Nanobody design against a bacterial polymerase nucleotidyl transferase domain-containing protein

Target sequence: MNIKTVKEYEYYRKNWRDYSNRLKSEVLKVLPDAEVYVFGSVVRGNTHPTSDIDVLIVSREFKNIKKRIETHAQLRLLFLDIPFEFHLITPEKLPFYKKMAKGAIVRV

Starting nanobody, numbered sequentially along the chain: EVQLVESGGGLVQAGGSLRLSCAASGSTSNIGLMGWYRQAPGKQRVVVASITPGGRTEYSNSVKGRFTISRDNAKNTVYLQMNSLKPEDTAVYYCWLRTKGFEQYWGQGTQVTVSS

Predicted structure:
């Protein structure tokens, strides 16, 4: 990863709220029932230079593993330039993530 | 304003190869992610490959190992080398880019038809 890419990633991390909103807009085009959350170090404000933006995408459609794999691949392709880390889950898993995050989670 | 012009589509037999090109012109100083979408008859337009300014690439599972995306930043041009083509690759292929300000631009599309 070159220095220009590192500085661009730092910019995206500092502006994670705006980029998460843009992500949500794209997700809802294909998954109208989806909920999008951001959690972890960007929410706490203690990121490292290599930290990702942890994104949680919640949809009943992800019970279908083929749909989940395809969606993950599509999001990766669409947002390759932004340091997102995608977590695609069904609604039943959401309470576990909220507990794990210990308050460092926001709904987009 | 960015304009995208694709070329290189056509008819090819299964197992063959094609190379698509897409040149960006206009206000090109803020180009970020570039990529290729395709739309098969009766299906939604989907992304198949993308490439960052630094050359990092990603592919959909359906084309991984057969397609190669590359870009020439000096020419603001993105390429898609398509090898081992299958009938299911038949689609209109669209060049796409997103600026660092999240403005999106699309080409007119180029038809790729793979006969069995």
């Amino acid at each position: 990863m070159n220095i220009k890419t590192v500085k661009e990633y730092e910019y995206y991390r500092k502006n994670w709220r705006d980029y998460s909103n843009r992500l949500k807009s794209e997700v809802l085009k294909v998954l109208p029932d989806a909920e999008v959350y951001v959690f972890g170090s960007v929410v706490r404000g203690n990121t490292h230079p290599t930290s990702d933006i942890d994104v949680l995408i919640v949809s009943r459609e992800f019970k279908n593993i083929k749909k989940r794999i395809e969606t993950h691949a599509q999001l990766r392709l669409l947002f390759l330039d932004i340091p997102f880390e995608f977590h695609l889950i069904t609604p039943e898993k959401l309470p576990f993530y909220k507990k794990m995050a210990k308050g460092a989670i926001v709904r987009v | 304003e960015v304009q995208l012009v694709e070329s290189g589509g056509g008819l090819v037999q299964a197992g063959g190869s094609l190379r698509l090109s897409c040149a960006a012109s206009g206000s090109t100083s803020n180009i970020g992610l570039m990529g290729w979408y395709r739309q098969a008859p009766g299906k939604q337009r989907v992304v198949v490959a993308s490439i960052t300014p630094g050359g990092r690439t990603e592919y959909s599972n359906s084309v991984k190992g057969r397609f190669t995306i590359s870009r020439d930043n000096a020419k603001n041009t993105v390429y898609l080398q398509m090898n081992s083509l299958k009938p299911e690759d038949t689609a209109v292929y669209y060049c796409w880019l997103r600026t660092k300000g999240f403005e999106q631009y699309w080409g007119q599309g180029t038809q790729v038809t793979v006969s069995s």

All structures and outcomes here came from computational prediction, and none was measured in an assay.

1. R98G removed a CDR3 side chain that formed a salt bridge with target Asp81 and a hydrogen bond to the target's Leu78 backbone. Once it was introduced, the predicted interaction weakened sharply. No reliable pose emerged, probably because glycine could supply neither bond.

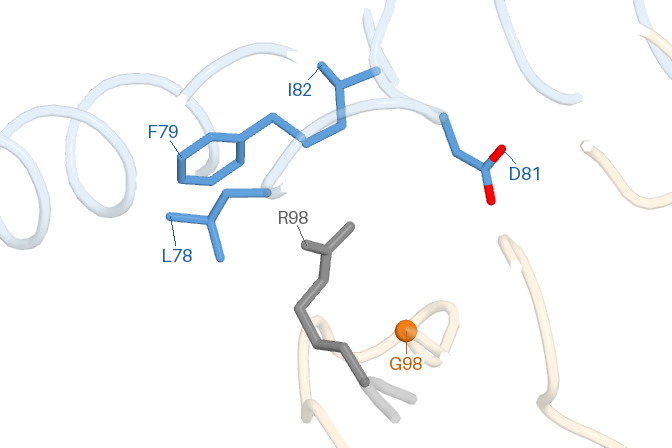
R98G near target Leu78, Phe79, Asp81 and Ile82, with the old side chain gray, the new one orange and target residues blue. Each close-up shows one of several predicted models, with close polar atoms joined by dashes; the description keeps to bonds found in a majority of the models.

2. F102D replaced a CDR3 ring that lay against target Tyr19, Arg22, Phe79 and Ile82. With this change, predicted affinity fell steeply. The placement became uncertain, and a small, charged side chain likely suited this mostly hydrophobic patch poorly, despite the nearby arginine.

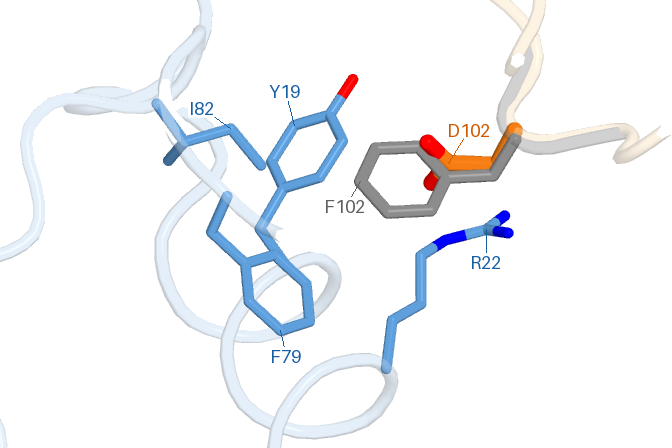
F102D, overlaid on the earlier pose, with target Tyr19, Arg22, Phe79 and Ile82.

3. R56V, Y59R and F102E came together. In CDR2, Arg56 had hydrogen-bonded to target Tyr9 and rested on Leu80, while Tyr59 grazed target Leu77; Phe102 had covered the patch around target Phe79. The binder ended up with far worse predicted binding and no dependable pose. Another acid at 102 was a plausible cause, but the three changes could not be separated.

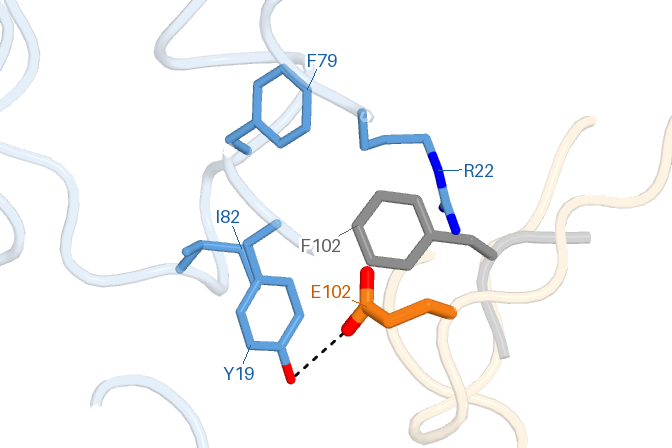
F102E beside target Tyr19, Arg22, Phe79 and Ile82.

4. This candidate combined L33Y, E58L and Q104H. Leu33 in CDR1 had contacted target Leu78, Leu80 and Asp81, Glu58 in CDR2 had lain against target Leu77 and Leu80, and Gln104 in CDR3 had brushed target Glu26. Once these were introduced, the modelled interaction weakened greatly. The complex could not be placed with confidence. Tyrosine may have crowded the space at 33, though it was not tested alone.

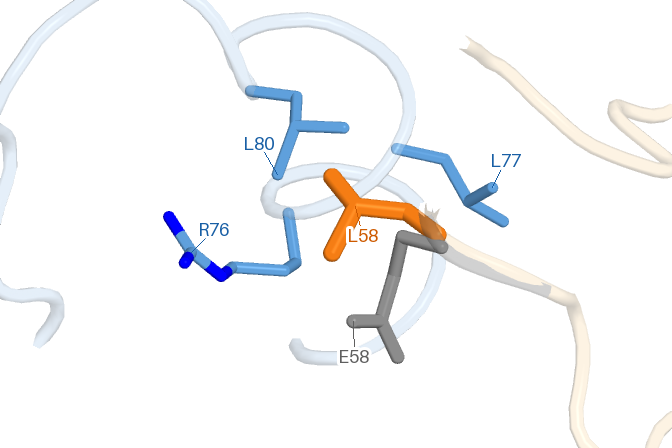
E58L, overlaid on the earlier pose, with target Arg76, Leu77 and Leu80.

5. Next came T52E and T57Y in CDR2, with G101P in CDR3. Thr52 had sat on target Leu80 and Asp81, while Thr57 and Gly101 only skimmed target Leu80 and Arg22, respectively. With all three, predicted affinity dropped a long way, and no clear pose remained. Glutamate might have repelled Asp81, or proline might have distorted the loop.

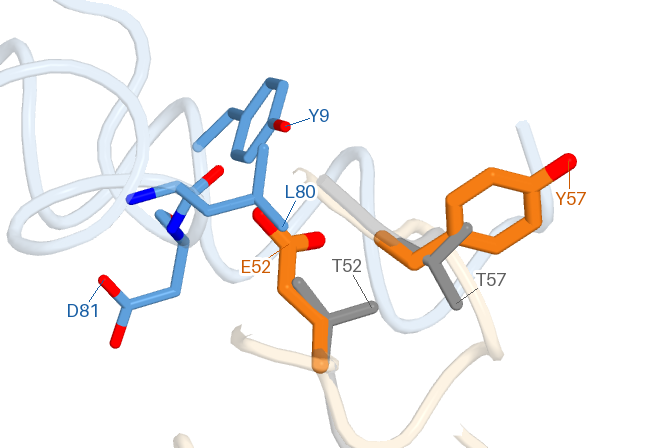
T52E and T57Y, overlaid on the earlier pose, with target Tyr9, Leu80 and Asp81.

6. L33R altered only the leucine nestled against target Leu78, Leu80 and Asp81. The binder was predicted to bind far worse. There was no trustworthy pose, which suggested that pairing with Asp81 could not repay the cost of putting a long, charged side chain among leucines.

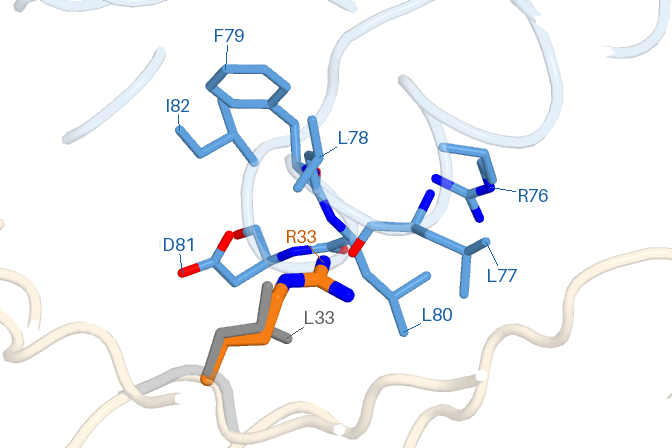
L33R, overlaid on the earlier pose, with the target stretch from Arg76 to Ile82.

7. P53Y changed a CDR2 proline that had no consistent contact with the target. Once it was introduced, the predicted interaction strengthened. Tyr53 lay against target Lys4 and hydrogen-bonded to it, although binder Lys100 lost its salt bridge to target Glu8. The larger side chain probably helped by reaching unused helix surface. This candidate became the current lead.

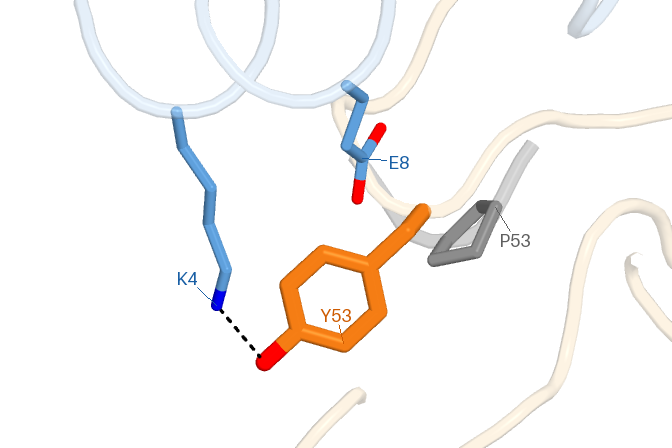
P53Y near target Lys4 and Glu8.

8. R56F replaced an arginine that, in the current lead, hydrogen-bonded to target Tyr9 and the Leu80 backbone. With this change, computed affinity fell sharply. Phe56 made only glancing contact with Leu80, and binder Tyr53 lost its hydrogen bond to target Lys4. The position seemed to need polar bonds that a phenyl ring could not make.

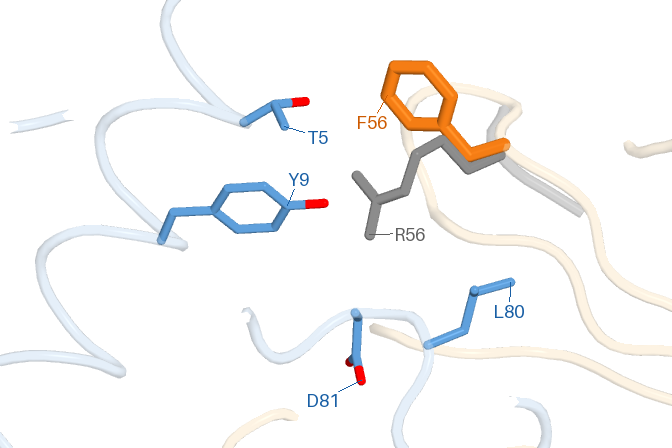
R56F with target Thr5, Tyr9, Leu80 and Asp81.

9. L33R was tried again, now alongside Tyr53, with Leu33 still resting on target Leu78, Leu80 and Asp81. The binder ended up far worse in predicted binding than the current lead. The pose was again unresolved, so the added tyrosine apparently could not offset a charge here.

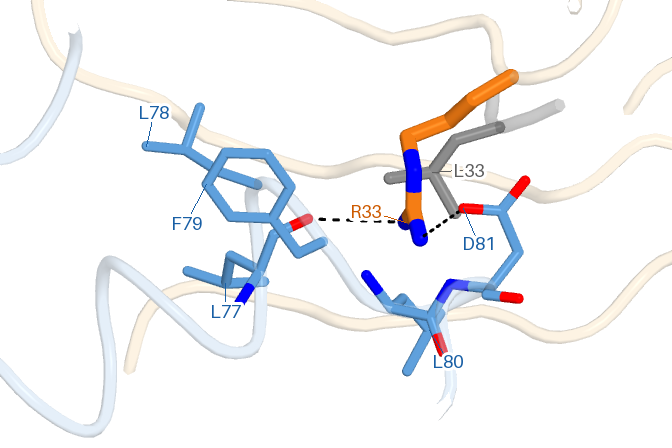
L33R beside target residues Leu77 through Asp81.

10. R98L put a hydrophobic side chain in place of the arginine bonded to target Asp81 and the Leu78 backbone. Once it was introduced, the predicted interaction weakened drastically, leaving no credible pose. Leucine did not rescue what glycine had lost, suggesting that bulk alone was not enough.

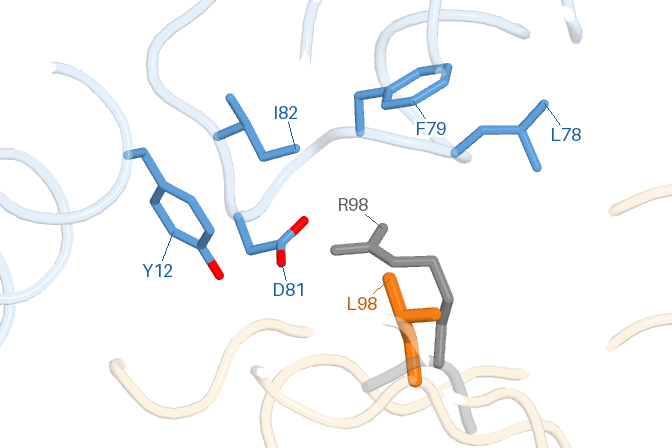
R98L, overlaid on the earlier pose, with target Tyr12, Leu78, Phe79, Asp81 and Ile82.

11. S50R, T52S and F102R were made together. Ser50 in CDR2 had touched target Leu77 and hydrogen-bonded to its backbone, Thr52 had contacted target Leu80 and Asp81, and Phe102 had occupied the patch around target Phe79. With these changes, expected affinity fell heavily. No convincing pose was found. Arginine could have crowded position 50 or been repelled by target Arg22 at 102, but neither effect was isolated.

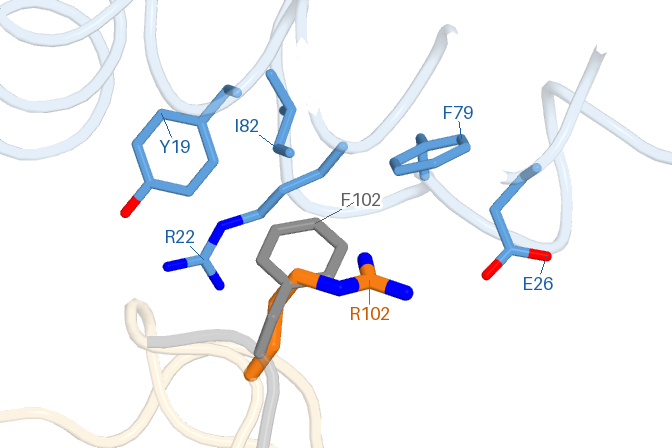
F102R with target Tyr19, Arg22, Glu26, Phe79 and Ile82.

12. This candidate carried Y53P, G101D and Q104H. Tyr53 had engaged target Lys4, Gly101 had grazed target Arg22, and Gln104 had no stable contact. The binder was predicted to bind worse than the current lead. Pro53 and His104 made no lasting contacts, and Asp101 only brushed Arg22. Binder Leu33 lost touch with target Leu78 and binder Lys100 lost a backbone hydrogen bond to target Tyr19, while framework Val47 gained one to target Gln74. Undoing the earlier tyrosine gain likely explained at least part of the decline.

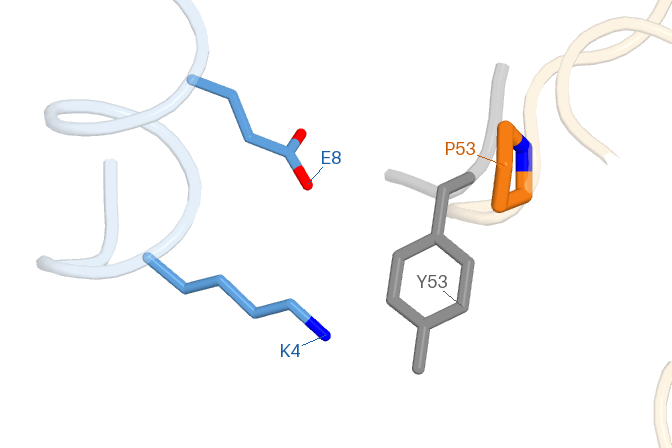
Y53P near target Lys4 and Glu8.

13. R98K kept the positive charge at the position bonded to target Asp81 and the Leu78 backbone. Once it was introduced, the modelled interaction weakened greatly. Yet Lys98 made both bonds, and binder Trp96 and Gln104 gained contacts with target Leu78 and Glu26, respectively, though binder Tyr53 lost its hydrogen bond to target Lys4. The contacts did not explain so large a drop; arginine's broad, flat tip may have fitted better.

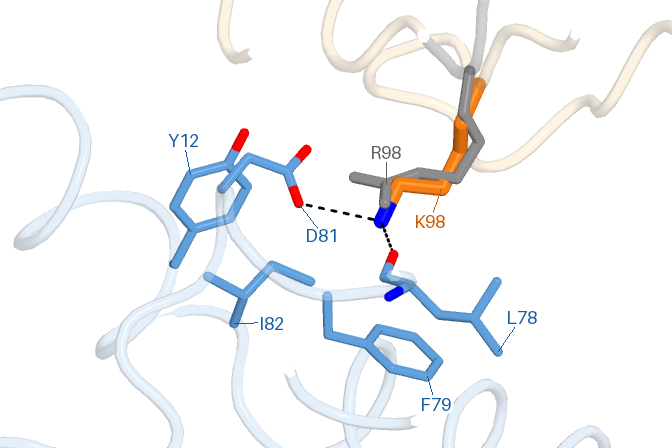
R98K with target Tyr12, Leu78, Phe79, Asp81 and Ile82.

14. L33I swapped the leucine against target Leu78, Leu80 and Asp81 for its isomer. With this change, predicted affinity stayed about where it was. Ile33 kept Leu80 and Asp81 but lost Leu78, which binder Trp96 picked up. Similar size and hydrophobicity probably made it tolerable. The current lead kept Leu33.

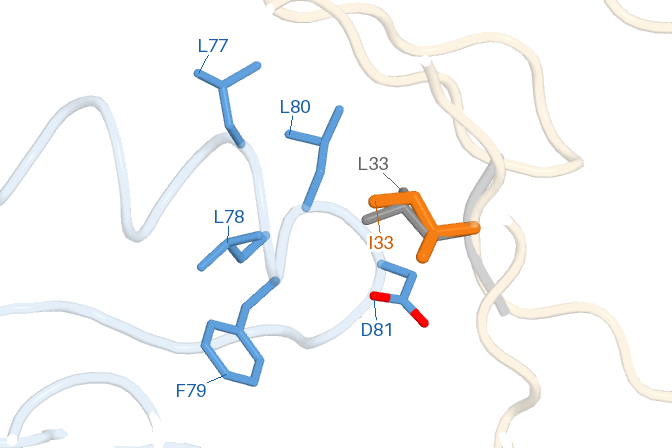
L33I beside target residues Leu77 through Asp81.

15. L33K placed lysine at that same site by target Leu78, Leu80 and Asp81. The binder ended up binding far worse in the prediction. As with arginine, no firm pose emerged, again suggesting that a long, charged side chain was unwelcome here.

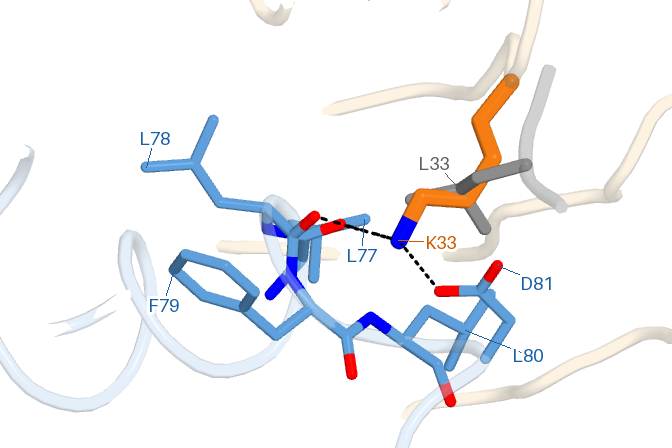
L33K beside target residues Leu77 through Asp81.

16. F102W enlarged the ring lying on target Tyr19, Arg22, Phe79 and Ile82. Once it was introduced, the predicted interaction strengthened. Trp102 touched the same residues, probably covering them more fully. Binder Lys100 regained its salt bridge to target Glu8, while binder Tyr53 lost its hydrogen bond to target Lys4. This became the current lead, carrying P53Y and F102W.

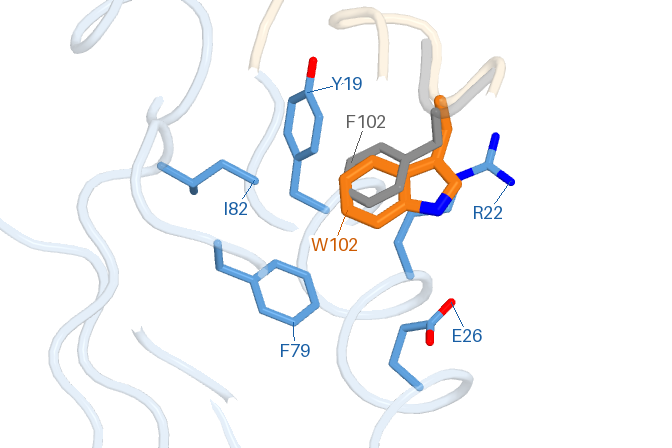
F102W with target Tyr19, Arg22, Glu26, Phe79 and Ile82.

17. E58A, K100M and Q104H came next. Glu58 had lain against target Arg76, Leu77 and Leu80, with a salt bridge to Arg76. Lys100 in CDR3 had paired with target Glu8, rested on Tyr11 and Tyr12, and made a backbone hydrogen bond to Tyr19. Gln104 had skimmed target Glu26. With the three changes, computed affinity rose. Both salt bridges went, but Ala58 and Met100 kept the other contacts, and Met100 also lay against Glu8; His104 had no steady partner. Elsewhere, binder Tyr53 reached target Asn2, binder Arg56 settled onto target Leu80, and the binder's Thr57 backbone hydrogen-bonded to target Arg76. Nonpolar packing may have outweighed the charge pairs, though no single change could be credited. All three entered the current lead.

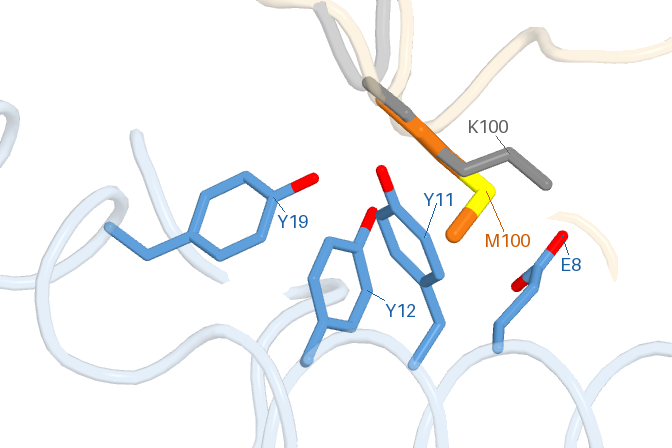
K100M with target Glu8, Tyr11, Tyr12 and Tyr19.

18. R98K, M100K and G101D all fell within CDR3. Arg98 had bonded to target Asp81 and the Leu78 backbone, Met100 had contacted target Glu8, Tyr11, Tyr12 and Tyr19, and Gly101 had grazed target Arg22. The binder was predicted to bind far worse than the current lead. Lys98 kept both bonds, Lys100 paired with Glu8 but sat near the like charge of target Lys4, and Asp101 scarcely met Arg22. Binder Tyr53 lost target Asn2 and Lys4, and binder Thr57 lost its bond to target Arg76, while binder Val47 gained a backbone bond to target Gln74. R98K had been very costly alone and may have accounted for much of this.

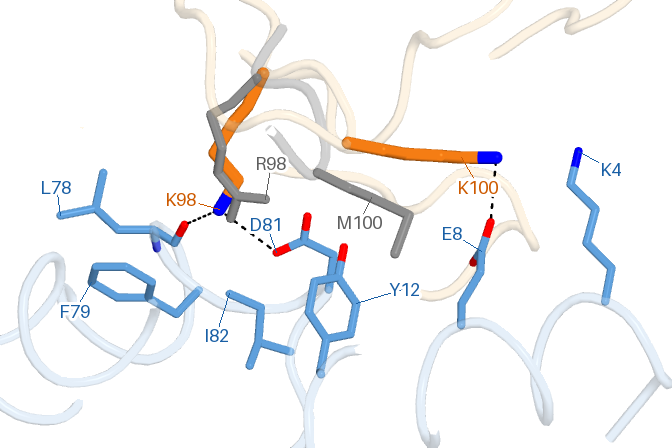
R98K and M100K with target Lys4, Glu8, Tyr12, Leu78, Phe79, Asp81 and Ile82.

The best design was candidate 17, carrying P53Y, E58A, K100M, F102W and Q104H. It had a confidently modelled interface and far better predicted binding than the starting nanobody.

Final sequence: EVQLVESGGGLVQAGGSLRLSCAASGSTSNIGLMGWYRQAPGKQRVVVASITYGGRTAYSNSVKGRFTISRDNAKNTVYLQMNSLKPEDTAVYYCWLRTMGWEHYWGQGTQVTVSS

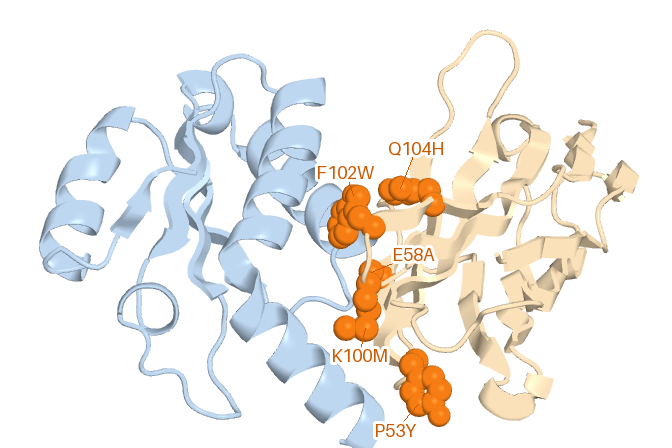
The final complex, with the target pale blue, the binder pale orange and side chains that differ from the start shown as orange spheres.

Overall, the predictions favored a binder built around the target's Leu77 to Ile82 stretch. On the binder, that meant arginine at 98 for Asp81 and the Leu78 backbone, arginine at 56 for Tyr9 and the Leu80 backbone, and leucine or isoleucine at 33. Position 102 favored a large aromatic, with tryptophan ahead of phenylalanine, and tyrosine at 53 usefully extended the interface toward target Lys4. Binder Val47, Ser50 and Thr52 also lined the central stretch but were never varied alone. Ala58, Met100 and His104 were favored only as a group, which suggested that salt bridges at 58 and 100 were dispensable.

The predictions argued against replacing Arg98, even with lysine, and against phenylalanine at 56, positive charge at 33 and aspartate at 102. Glutamate and arginine at 102 also looked unfavorable, though both were seen only alongside other changes.